# Editing a minibinder against a TetR-type protein

The target is an HTH tetR-type domain-containing protein from Propionibacteriaceae.

Target sequence: MAAEPSHREKVLETLIDAADNILRSSQKLTAAEVSSSACIARNSIYRYVDSVDDLRGLVLARYVPAWEKAIVEALKEIDDPIDRLVVWLDTNLCQAKLTGHNWLMNISHMAKNSNATKDVARFAHRVLWGELDGCWKAIVKDEADARRWSFLTLGLLQNAFGQVEREYDFDRLRELVRRSGRALAQAAQRDQI

Starting minibinder: NRFSSFSDFTPEEFERMQKAVKKALRRKAKESPDDDDLGEEFKWFYRMIDRLSKKYSGSPIFRRYVASFLVFAAIFIELSSSN

In silico complex, binder last:
């Protein structure tokens, strides 16, 4: 249950949208460009941010909650763990295409090797990959095997992320990833006796 | 599930994680060469955590953005690590 945004929050979201569009099309973020894109007076921007650079931070900051929301909504009505795994893979792939942010392609090993912030790494893993872990615990009974299958699935997804920018036929990449995920789950089910 | 959403941080958890990430960013910035772009990125993340926390922590919607930015900073630190 999400709270309804206030007028102030709606205006700030408009500023973030404008900044996002500018950053996608150029390197420089200026008050002039933001005010023009958002259709508000230049000085009015500073009611919401201390600096135009704050909007760059907010664009980046919004990406992961939007990604998490997409996952939650995609899985909302799906109970079968194999179907959930397939949709989870597909939704992540679609989010990578939509956002254009490639840095997430390298976060898969973060959960194992945090030197600086163990608690944050554990939390980030749970937030980003918790649904994947849940799927595998439902597909196989042994928890160690579920963890192994989760890591293999992350490897598949990471490879697919690398192909998103190079793939002329994104729908075909989606189909191959969905088939691969289903095949992995079916194989894992058959091998547990 | 308490940790399945960015809005699930307790204030104490958020504060502890914020302090740990800021400490790591400060260390990484000190370890970087003076004119290194990576060092400037560590300093930028540190400043953004401060500014976003002060400005937006009072909004439930934007508190999630601040928590997400903390996760981004942690990811950046881990990806920049040599091991």
């Amino acid at each position: 249950m999400a709270a309804e945004p206030s007028h102030r929050e709606k205006v700030l979201e408009t500023l973030i949208d404008a900044a996002d569009n500018i950053l996608r099309s150029s390197q420089k973020l200026t008050a002039a460009e933001v005010s023009s894109s958002a259709c508000i007076a230049r000085n009015s921007i500073y009611r919401y941010v201390d600096s135009v650079d704050d909007l760059r931070g907010l664009v980046l900051a919004r990406y992961v909650p939007a990604w998490e929301k997409a996952i939650v909504e995609a899985l909302k009505e799906i109970d079968d763990p194999i179907d959930r795994l397939v949709v989870w893979l597909d939704t992540n792939l679609c989010q990578a295409k939509l956002t254009g942010h490639n840095w997430l392609m390298n976060i898969s090993h973060m959960a194992k090797n945090s030197n600086a912030t163990k608690d944050v790494a554990r939390f980030a893993h749970r937030v980003l990959w918790g649904e994947l872990d849940g799927c595998w615990k439902a597909i196989v009974k042994d928890e160690a095997d579920a963890r192994r299958w989760s890591f293999l699935t992350l490897g598949l997804l990471q490879n697919a992320f690398g192909q998103v920018e190079r793939e002329y036929d994104f729908d075909r990449l989606r189909e191959l990833v969905r088939r691969s995920g289903r095949a992995l789950a079916q194989a894992a089910q058959r091998d547990q006796i | 599930n308490r940790f399945s959403s960015f809005s699930d941080f307790t204030p104490e958890e958020f504060e502890r994680m914020q302090k740990a990430v800021k400490k790591a960013l400060r260390r990484k910035a000190k370890e970087s060469p003076d004119d290194d772009d990576l060092g400037e990125e560590f300093k930028w993340f540190y400043r953004m955590i401060d500014r976003l926390s002060k400005k937006y922590s009072g909004s439930p919607i934007f508190r999630r953005y601040v928590a997400s930015f903390l996760v981004f900073a942690a990811i950046f630190i881990e990806l920049s690590s040599s091991n």

Every structure and every effect on binding described here is a computed prediction, not a measurement.

## Tyr56His

Each design is built on and compared with the current lead, initially the starting minibinder. Tyr56, in the binder's second helix, rests against the target's Leu12 and Leu58 and hydrogen-bonds to its Tyr48 backbone. Is Tyr56His a predicted upgrade or downgrade?

A large downgrade, with no reliable binding arrangement. Shorter and more polar, histidine probably cannot both cover the leucines and reach the backbone.

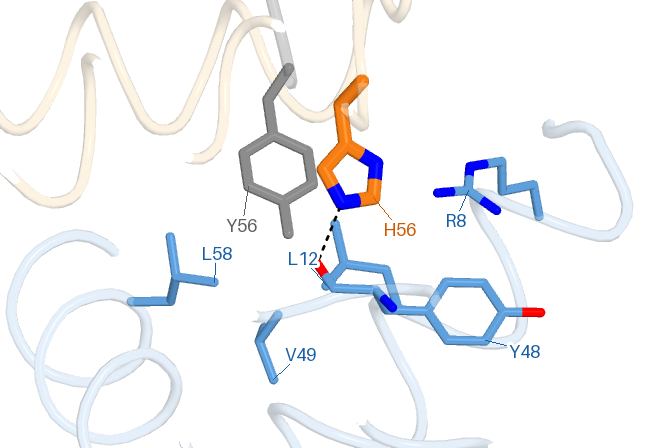
Tyr56His near target Leu12, Tyr48 and Leu58, with the old side chain gray, the new one orange and target residues blue. Here and below, any dashes link polar atoms that lie close in one sampled model; the discussion ignores those that don't recur across predictions.

## Ser68Ile

Ser68, in the binder's third helix, hydrogen-bonds to the target's Ala61 backbone and lies against Val64 and Pro65. Assume Ser68Ile is introduced. Is binding predicted to drop?

Yes, sharply, and the binder's placement becomes uncertain. Isoleucine has no hydroxyl to make that bond, and its branched bulk likely crowds a close approach between helices.

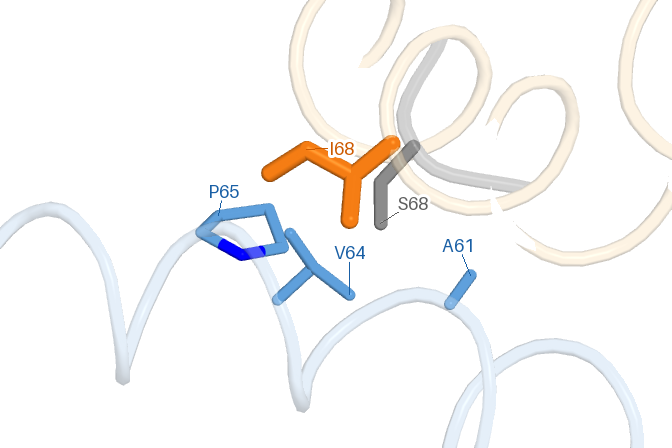
Ser68Ile beside target Ala61, Val64 and Pro65.

## Trp44Thr/Phe72Val

The binder's Trp44 covers the target's Asp53, Arg56 and Gly57, hydrogen-bonding to Asp53. Binder Phe72 nestles among target Leu60, Tyr63, Val64 and Trp103. What predicted verdict would you give Trp44Thr/Phe72Val?

Strongly unfavorable; no convincing complex forms. Both replacements trade a broad ring for a short side chain, probably leaving gaps, though their effects cannot be separated.

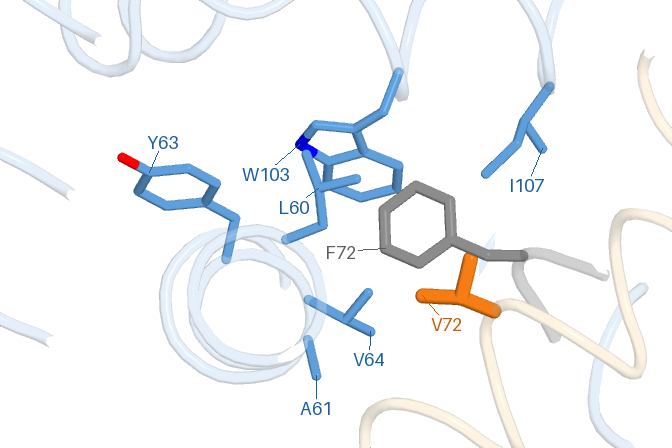
Phe72Val among target Leu60, Tyr63, Val64 and Trp103.

## Ala74Glu

Ala74, in the binder's third helix, touches the target's Val120. How does Ala74Glu affect predicted binding?

Very negatively, leaving the docking unresolved. Glutamate likely pushes a longer, charged side chain against a nonpolar surface that cannot compensate for the water it displaces.

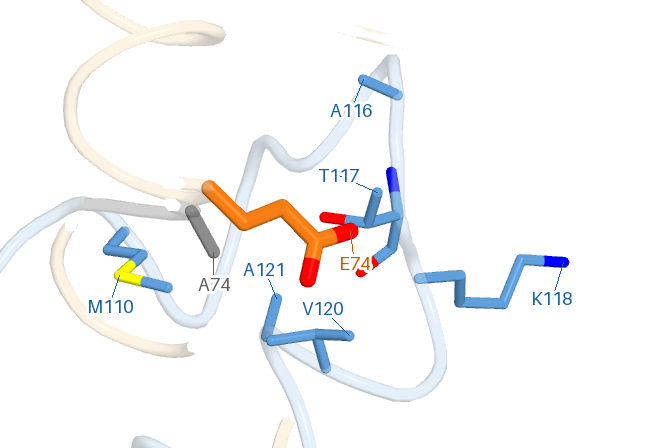
Ala74Glu near target Val120 and Ala121.

## Phe6His/Tyr65Phe

Phe6, in the binder's opening loop, meets the target's Val64, Pro65, Phe123 and Val127. Binder Tyr65 hydrogen-bonds to target Glu13 and also contacts Ile16, Ala61, Arg62 and Pro65. Does Phe6His/Tyr65Phe sacrifice predicted binding strength?

Yes, a great deal, and the model cannot place the binder with confidence. Histidine brings polarity to a greasy patch, while phenylalanine lacks the hydroxyl for Glu13. Either could be responsible.

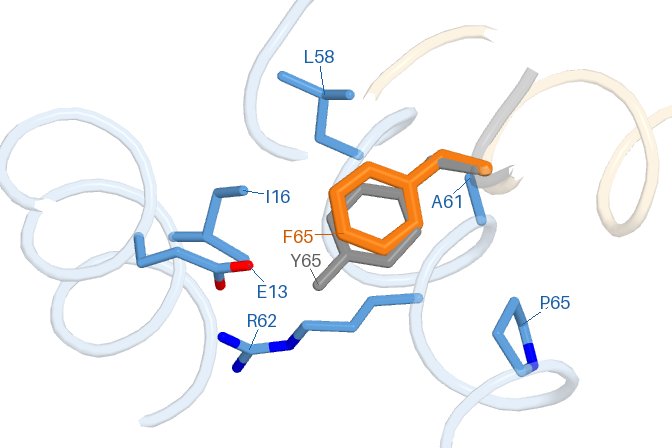
Tyr65Phe near target Glu13, Ile16 and Arg62.

## Phe6Leu

Here only the binder's Phe6 changes, at that same patch around the target's Val64 and Phe123. Is Phe6Leu a predicted upgrade or downgrade?

A large downgrade, again without a dependable fit. Leucine is hydrophobic too, so the starting design seems to need phenylalanine's size or flat face. Losing Phe6 could therefore explain the previous result as well.

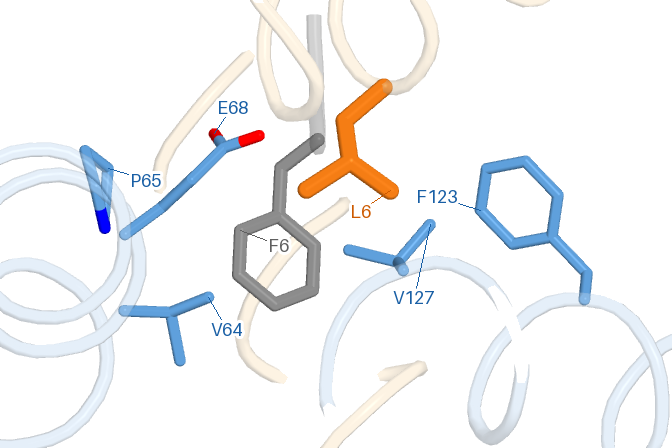
Phe6Leu beside target Val64, Pro65, Phe123 and Val127.

## Lys55Ala

The binder's Lys55, in its second helix, lies along the target's Val49 and forms a salt bridge with Asp50, although the target's positive Arg8 is close. With Lys55Ala, is binding predicted to drop?

Yes, steeply, with no trustworthy arrangement left. The salt bridge and long side chain apparently matter more than any relief from repulsion by Arg8.

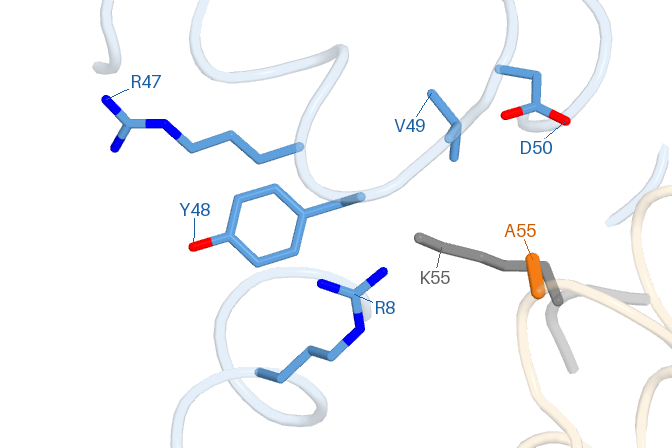
Lys55Ala near target Arg8, Val49 and Asp50.

## Tyr56Arg

Back to binder Tyr56, which bridges the target's Leu12, Leu58 and Tyr48 backbone. What predicted verdict would you give Tyr56Arg?

Strongly unfavorable; the binder finds no clear seat. Arginine has reach, but would put a charge beside the leucines and near target Arg8. Together with histidine, it suggests that this site wants a large, mostly nonpolar ring.

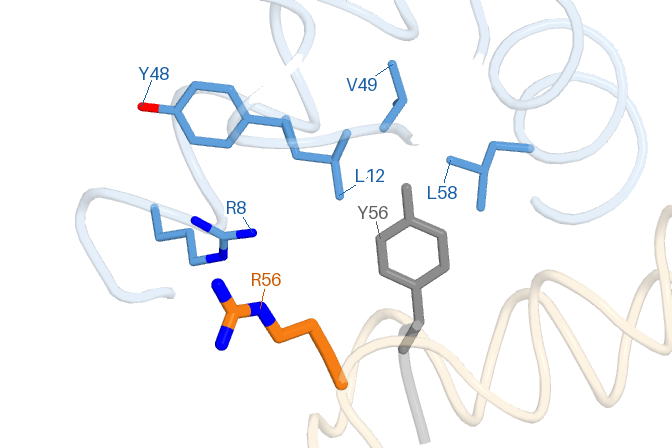
Tyr56Arg near target Arg8, Leu12, Tyr48 and Leu58.

## Tyr65Pro

The binder's Tyr65 reaches from its third helix to the target's Glu13, Ile16 and Arg62. How does Tyr65Pro affect predicted binding?

Very negatively, and the complex becomes poorly defined. Proline removes both ring packing and the hydrogen bond to Glu13. Lacking a backbone NH, it may also distort the helix.

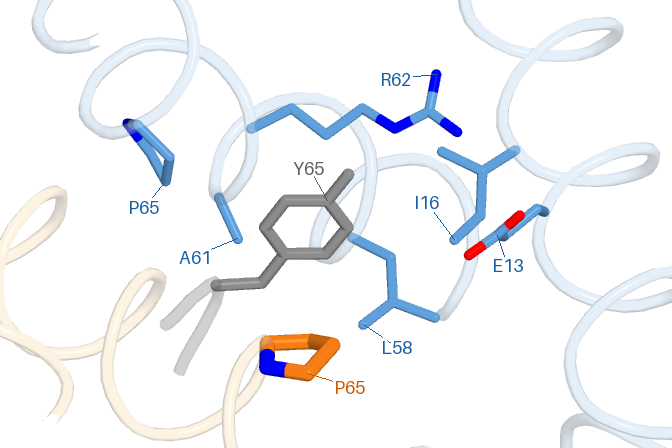
Tyr65Pro near target Glu13, Ile16, Ala61 and Arg62.

## Ser68Phe/Phe69Tyr

Binder Ser68 sits against the target's Ala61, Val64 and Pro65, while binder Phe69 covers target Gly57, Leu60 and Ala61. Does Ser68Phe/Phe69Tyr sacrifice predicted strength?

Yes, heavily, with no credible docking. As with isoleucine, crowding at binder position 68 is a plausible cause. The added hydroxyl at 69 cannot be judged separately.

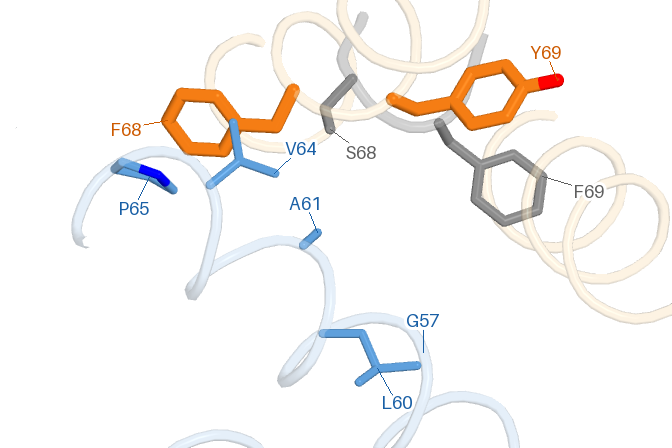
Ser68Phe/Phe69Tyr against target Gly57, Leu60, Ala61 and Val64.

## Glu78Tyr

Glu78, toward the end of the binder's third helix, touches the target's Met110 and hydrogen-bonds to its Ser114. Is Glu78Tyr a predicted upgrade or downgrade?

A large upgrade, and this design becomes the current lead. Tyrosine keeps Met110, adds the target's Ala121, Ala124, His125, Leu128 and Trp129, and hydrogen-bonds to His125. Its ring probably fills a largely hydrophobic pocket that glutamate leaves unused.

Elsewhere, binder Glu41 gains a salt bridge with target Arg56, and binder Trp44 reaches target Leu60. The binder's Phe6 leaves the target's Val64, Pro65 and Phe123 and picks up Arg126.

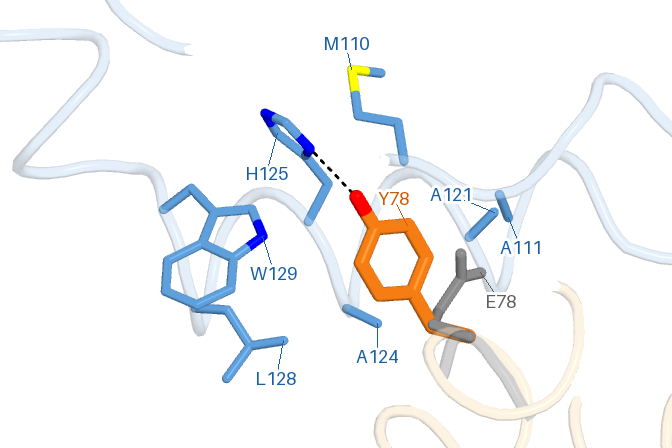
Glu78Tyr with target Met110, Ala124, His125, Leu128 and Trp129.

## Asp37Glu/Phe72Tyr

Asp37, in the binder's second helix, has no lasting target contact. Binder Phe72 sits among the target's Leu60, Tyr63, Val64 and Trp103. Assume Asp37Glu/Phe72Tyr is added. Is binding predicted to drop?

No, it is predicted to rise, and both replacements join Tyr78 in the current lead. Binder Glu37 still has no stable partner and Tyr72 keeps the same neighbors, so local contacts do not explain the gain or show which replacement earns it. Farther away, binder Arg2 gains a salt bridge with target Glu13, and binder Ser4 meets target Pro65.

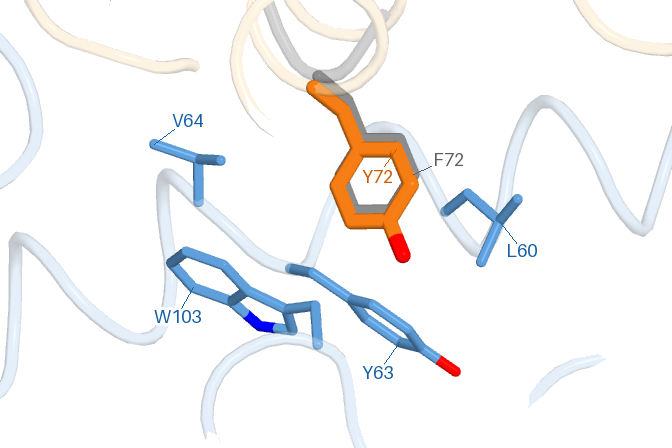
Phe72Tyr among target Leu60, Tyr63, Val64 and Trp103.

## Arg2Trp/Trp44Lys

The binder's Arg2 pairs with the target's Glu13 while lying near its like-charged Arg62. Binder Trp44 spans target Asp53, Arg56, Gly57 and Leu60. What predicted verdict would you give Arg2Trp/Trp44Lys?

Strongly unfavorable, and the binder shifts position. Its Trp2 moves to the target's Val64, Glu68 and Val127, while its Ser4 and Ser5 lose hydrogen bonds to Glu68. Binder Lys44 forms a salt bridge with Asp53 but gives up the broad packing. That loss may matter, though Trp44 is never replaced alone.

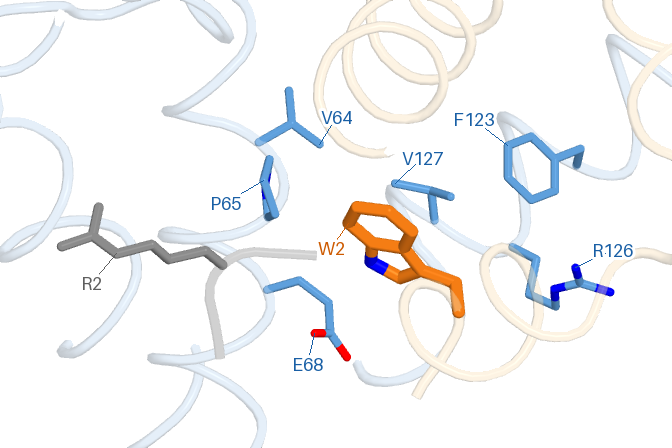
Arg2Trp near target Val64, Glu68 and Val127.

## Ile61Leu/Val71Ile

In the current lead's third helix, Ile61 touches the target's Pro5 and Glu9, and Val71 touches its Val64, Phe123 and Val127. How does Ile61Leu/Val71Ile affect predicted binding?

Negatively, though less severely than the earlier losses. Binder Leu61 loses Pro5, Ile71 loses Val64, and the binder's Arg2 no longer pairs with target Glu13. Both replacements stay hydrophobic, so shape is the likely problem, at either site or both.

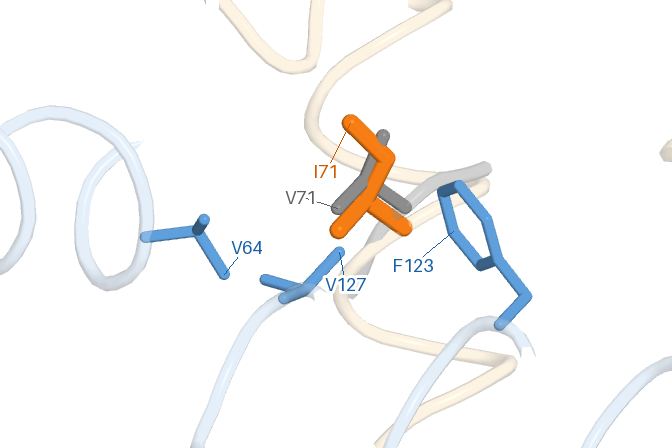
Val71Ile beside target Val64, Phe123 and Val127.

## Val71Trp/Ser81Tyr

Binder Val71 fits against the target's Val64, Phe123 and Val127, whereas Ser81, in the binder's tail, only grazes target Ala111 and Lys112. Does Val71Trp/Ser81Tyr sacrifice predicted strength?

Yes, a lot, and no well-defined complex emerges. Tryptophan probably overfills a site suited to valine, consistent with the isoleucine design, but Tyr81 may contribute.

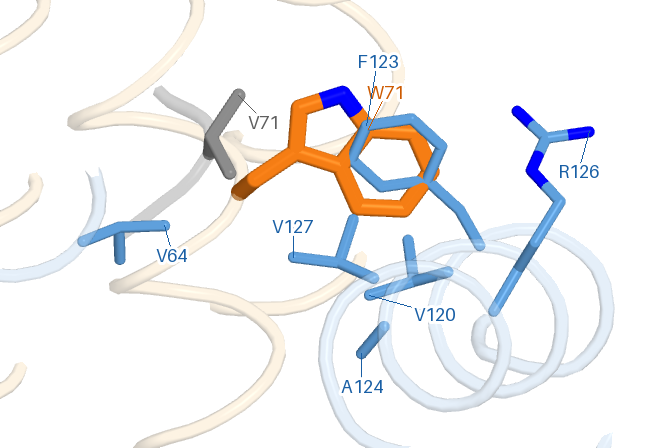
Val71Trp near target Val64, Phe123 and Val127.

## Phe62Leu

Phe62, early in the binder's third helix, lies across the target's Glu9, Leu12, Glu13 and Ile16. Is Phe62Leu a predicted upgrade or downgrade?

Neither; it is a sideways move, and the current lead stays. Leucine only brushes Glu9 and Leu12, so the ring's broader coverage seems dispensable in this design. A long contact list need not mark an essential residue.

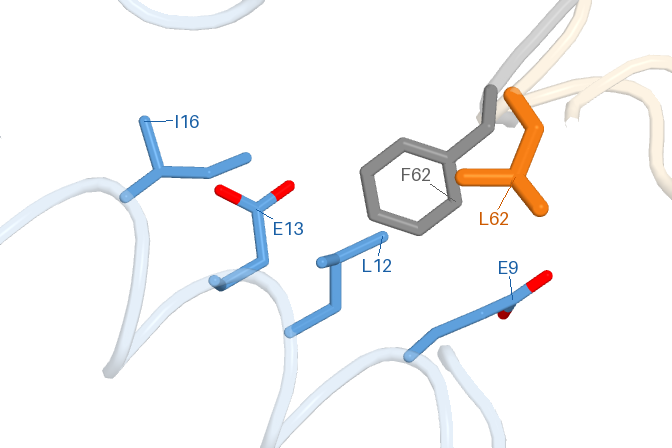
Phe62Leu beside target Glu9, Leu12, Glu13 and Ile16.

## Phe3Leu/Lys55Arg

The binder's Phe3 skims the target's Pro65 and Glu68, while its Lys55 meets target Val49 and pairs with Asp50. With Phe3Leu/Lys55Arg, is binding predicted to drop?

No, it is predicted to stay about level, and the pair is not kept. Binder Leu3 makes no consistent contact. Arg55 retains Val49 and the salt bridge, and adds a hydrogen bond to the target's Arg47 backbone. Unlike alanine, arginine preserves length and positive charge, which is probably what counts.

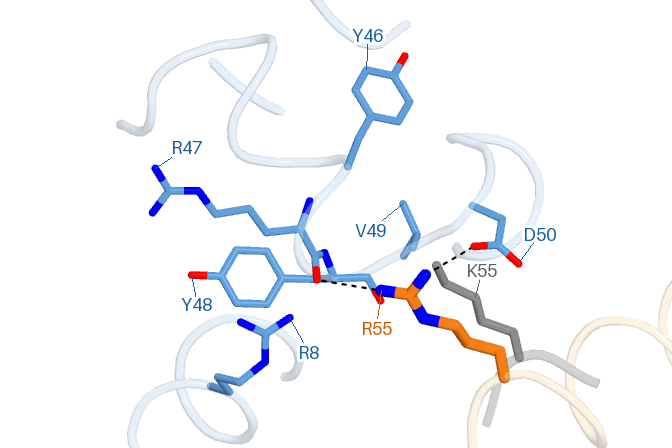
Lys55Arg near target Arg47, Val49 and Asp50.

## Arg27Tyr/Tyr72Trp

Arg27, in the binder's first helix, lightly contacts the target's Ser114 and Ala116. Binder Tyr72 occupies the site lined by target Leu60, Tyr63, Val64 and Trp103. What predicted verdict would you give Arg27Tyr/Tyr72Trp?

Strongly unfavorable. Binder Tyr27 settles against Ser114 and Ala116, but Trp72 loses Tyr63, and the binder's Arg2 and Ser4 let go of target Glu13 and Pro65. The larger ring may fit poorly, though the pairing leaves the cause open.

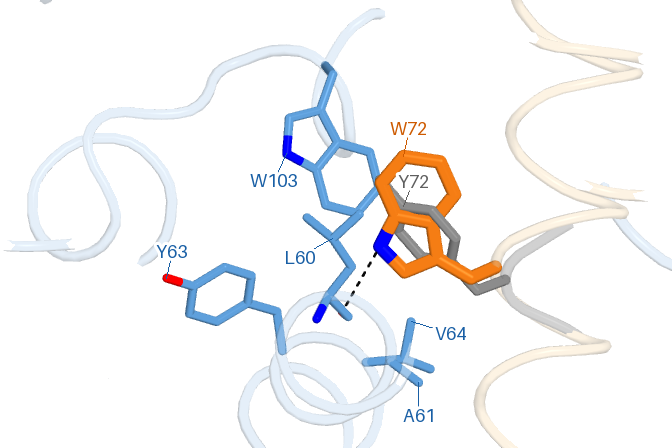
Tyr72Trp among target Leu60, Tyr63, Val64 and Trp103.

## What this target wants

The best design overall is Asp37Glu/Phe72Tyr/Glu78Tyr, predicted to bind far better than the start, with a confidently modelled interface.

Final sequence: NRFSSFSDFTPEEFERMQKAVKKALRRKAKESPDDDELGEEFKWFYRMIDRLSKKYSGSPIFRRYVASFLVYAAIFIYLSSSN

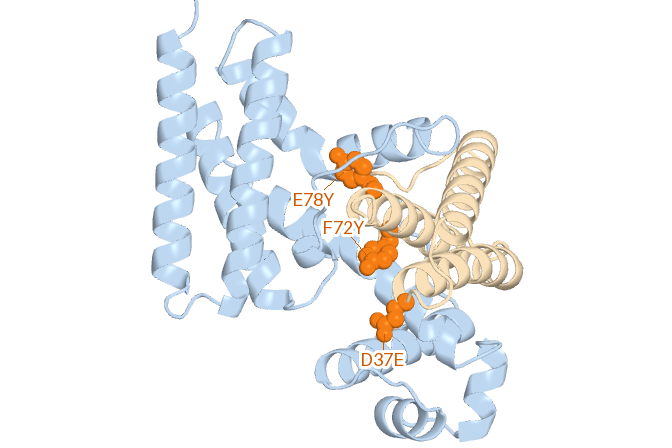
The whole final complex, with the target pale blue, the binder pale orange and side chains that differ from the start as orange spheres.

The predictions favor aromatic side chains matched to particular sites. The clearest cases are binder Tyr78, in the pocket around the target's His125, Leu128 and Trp129, and binder Tyr56, between target Leu12 and Leu58. Both combine packing with hydrogen bonding. Binder Phe6 also matters, at least in the starting design. Keeping Trp44, Tyr65 and a tyrosine or phenylalanine at binder position 72 looks prudent, although that evidence comes from paired replacements or a proline. Binder position 62 tolerates leucine.

Where the chains approach closely, the predictions favor small binder residues: Ser68 against target Ala61, Ala74 by target Val120 and Phe123, and probably Val71. Binder position 55 suits a long, positive side chain facing the target's Asp50.

The changes to avoid, on these predictions, are bulk at the binder's tight positions, charge against the target's hydrophobic patches, proline within the third helix, and shrinking the rings that anchor the interface.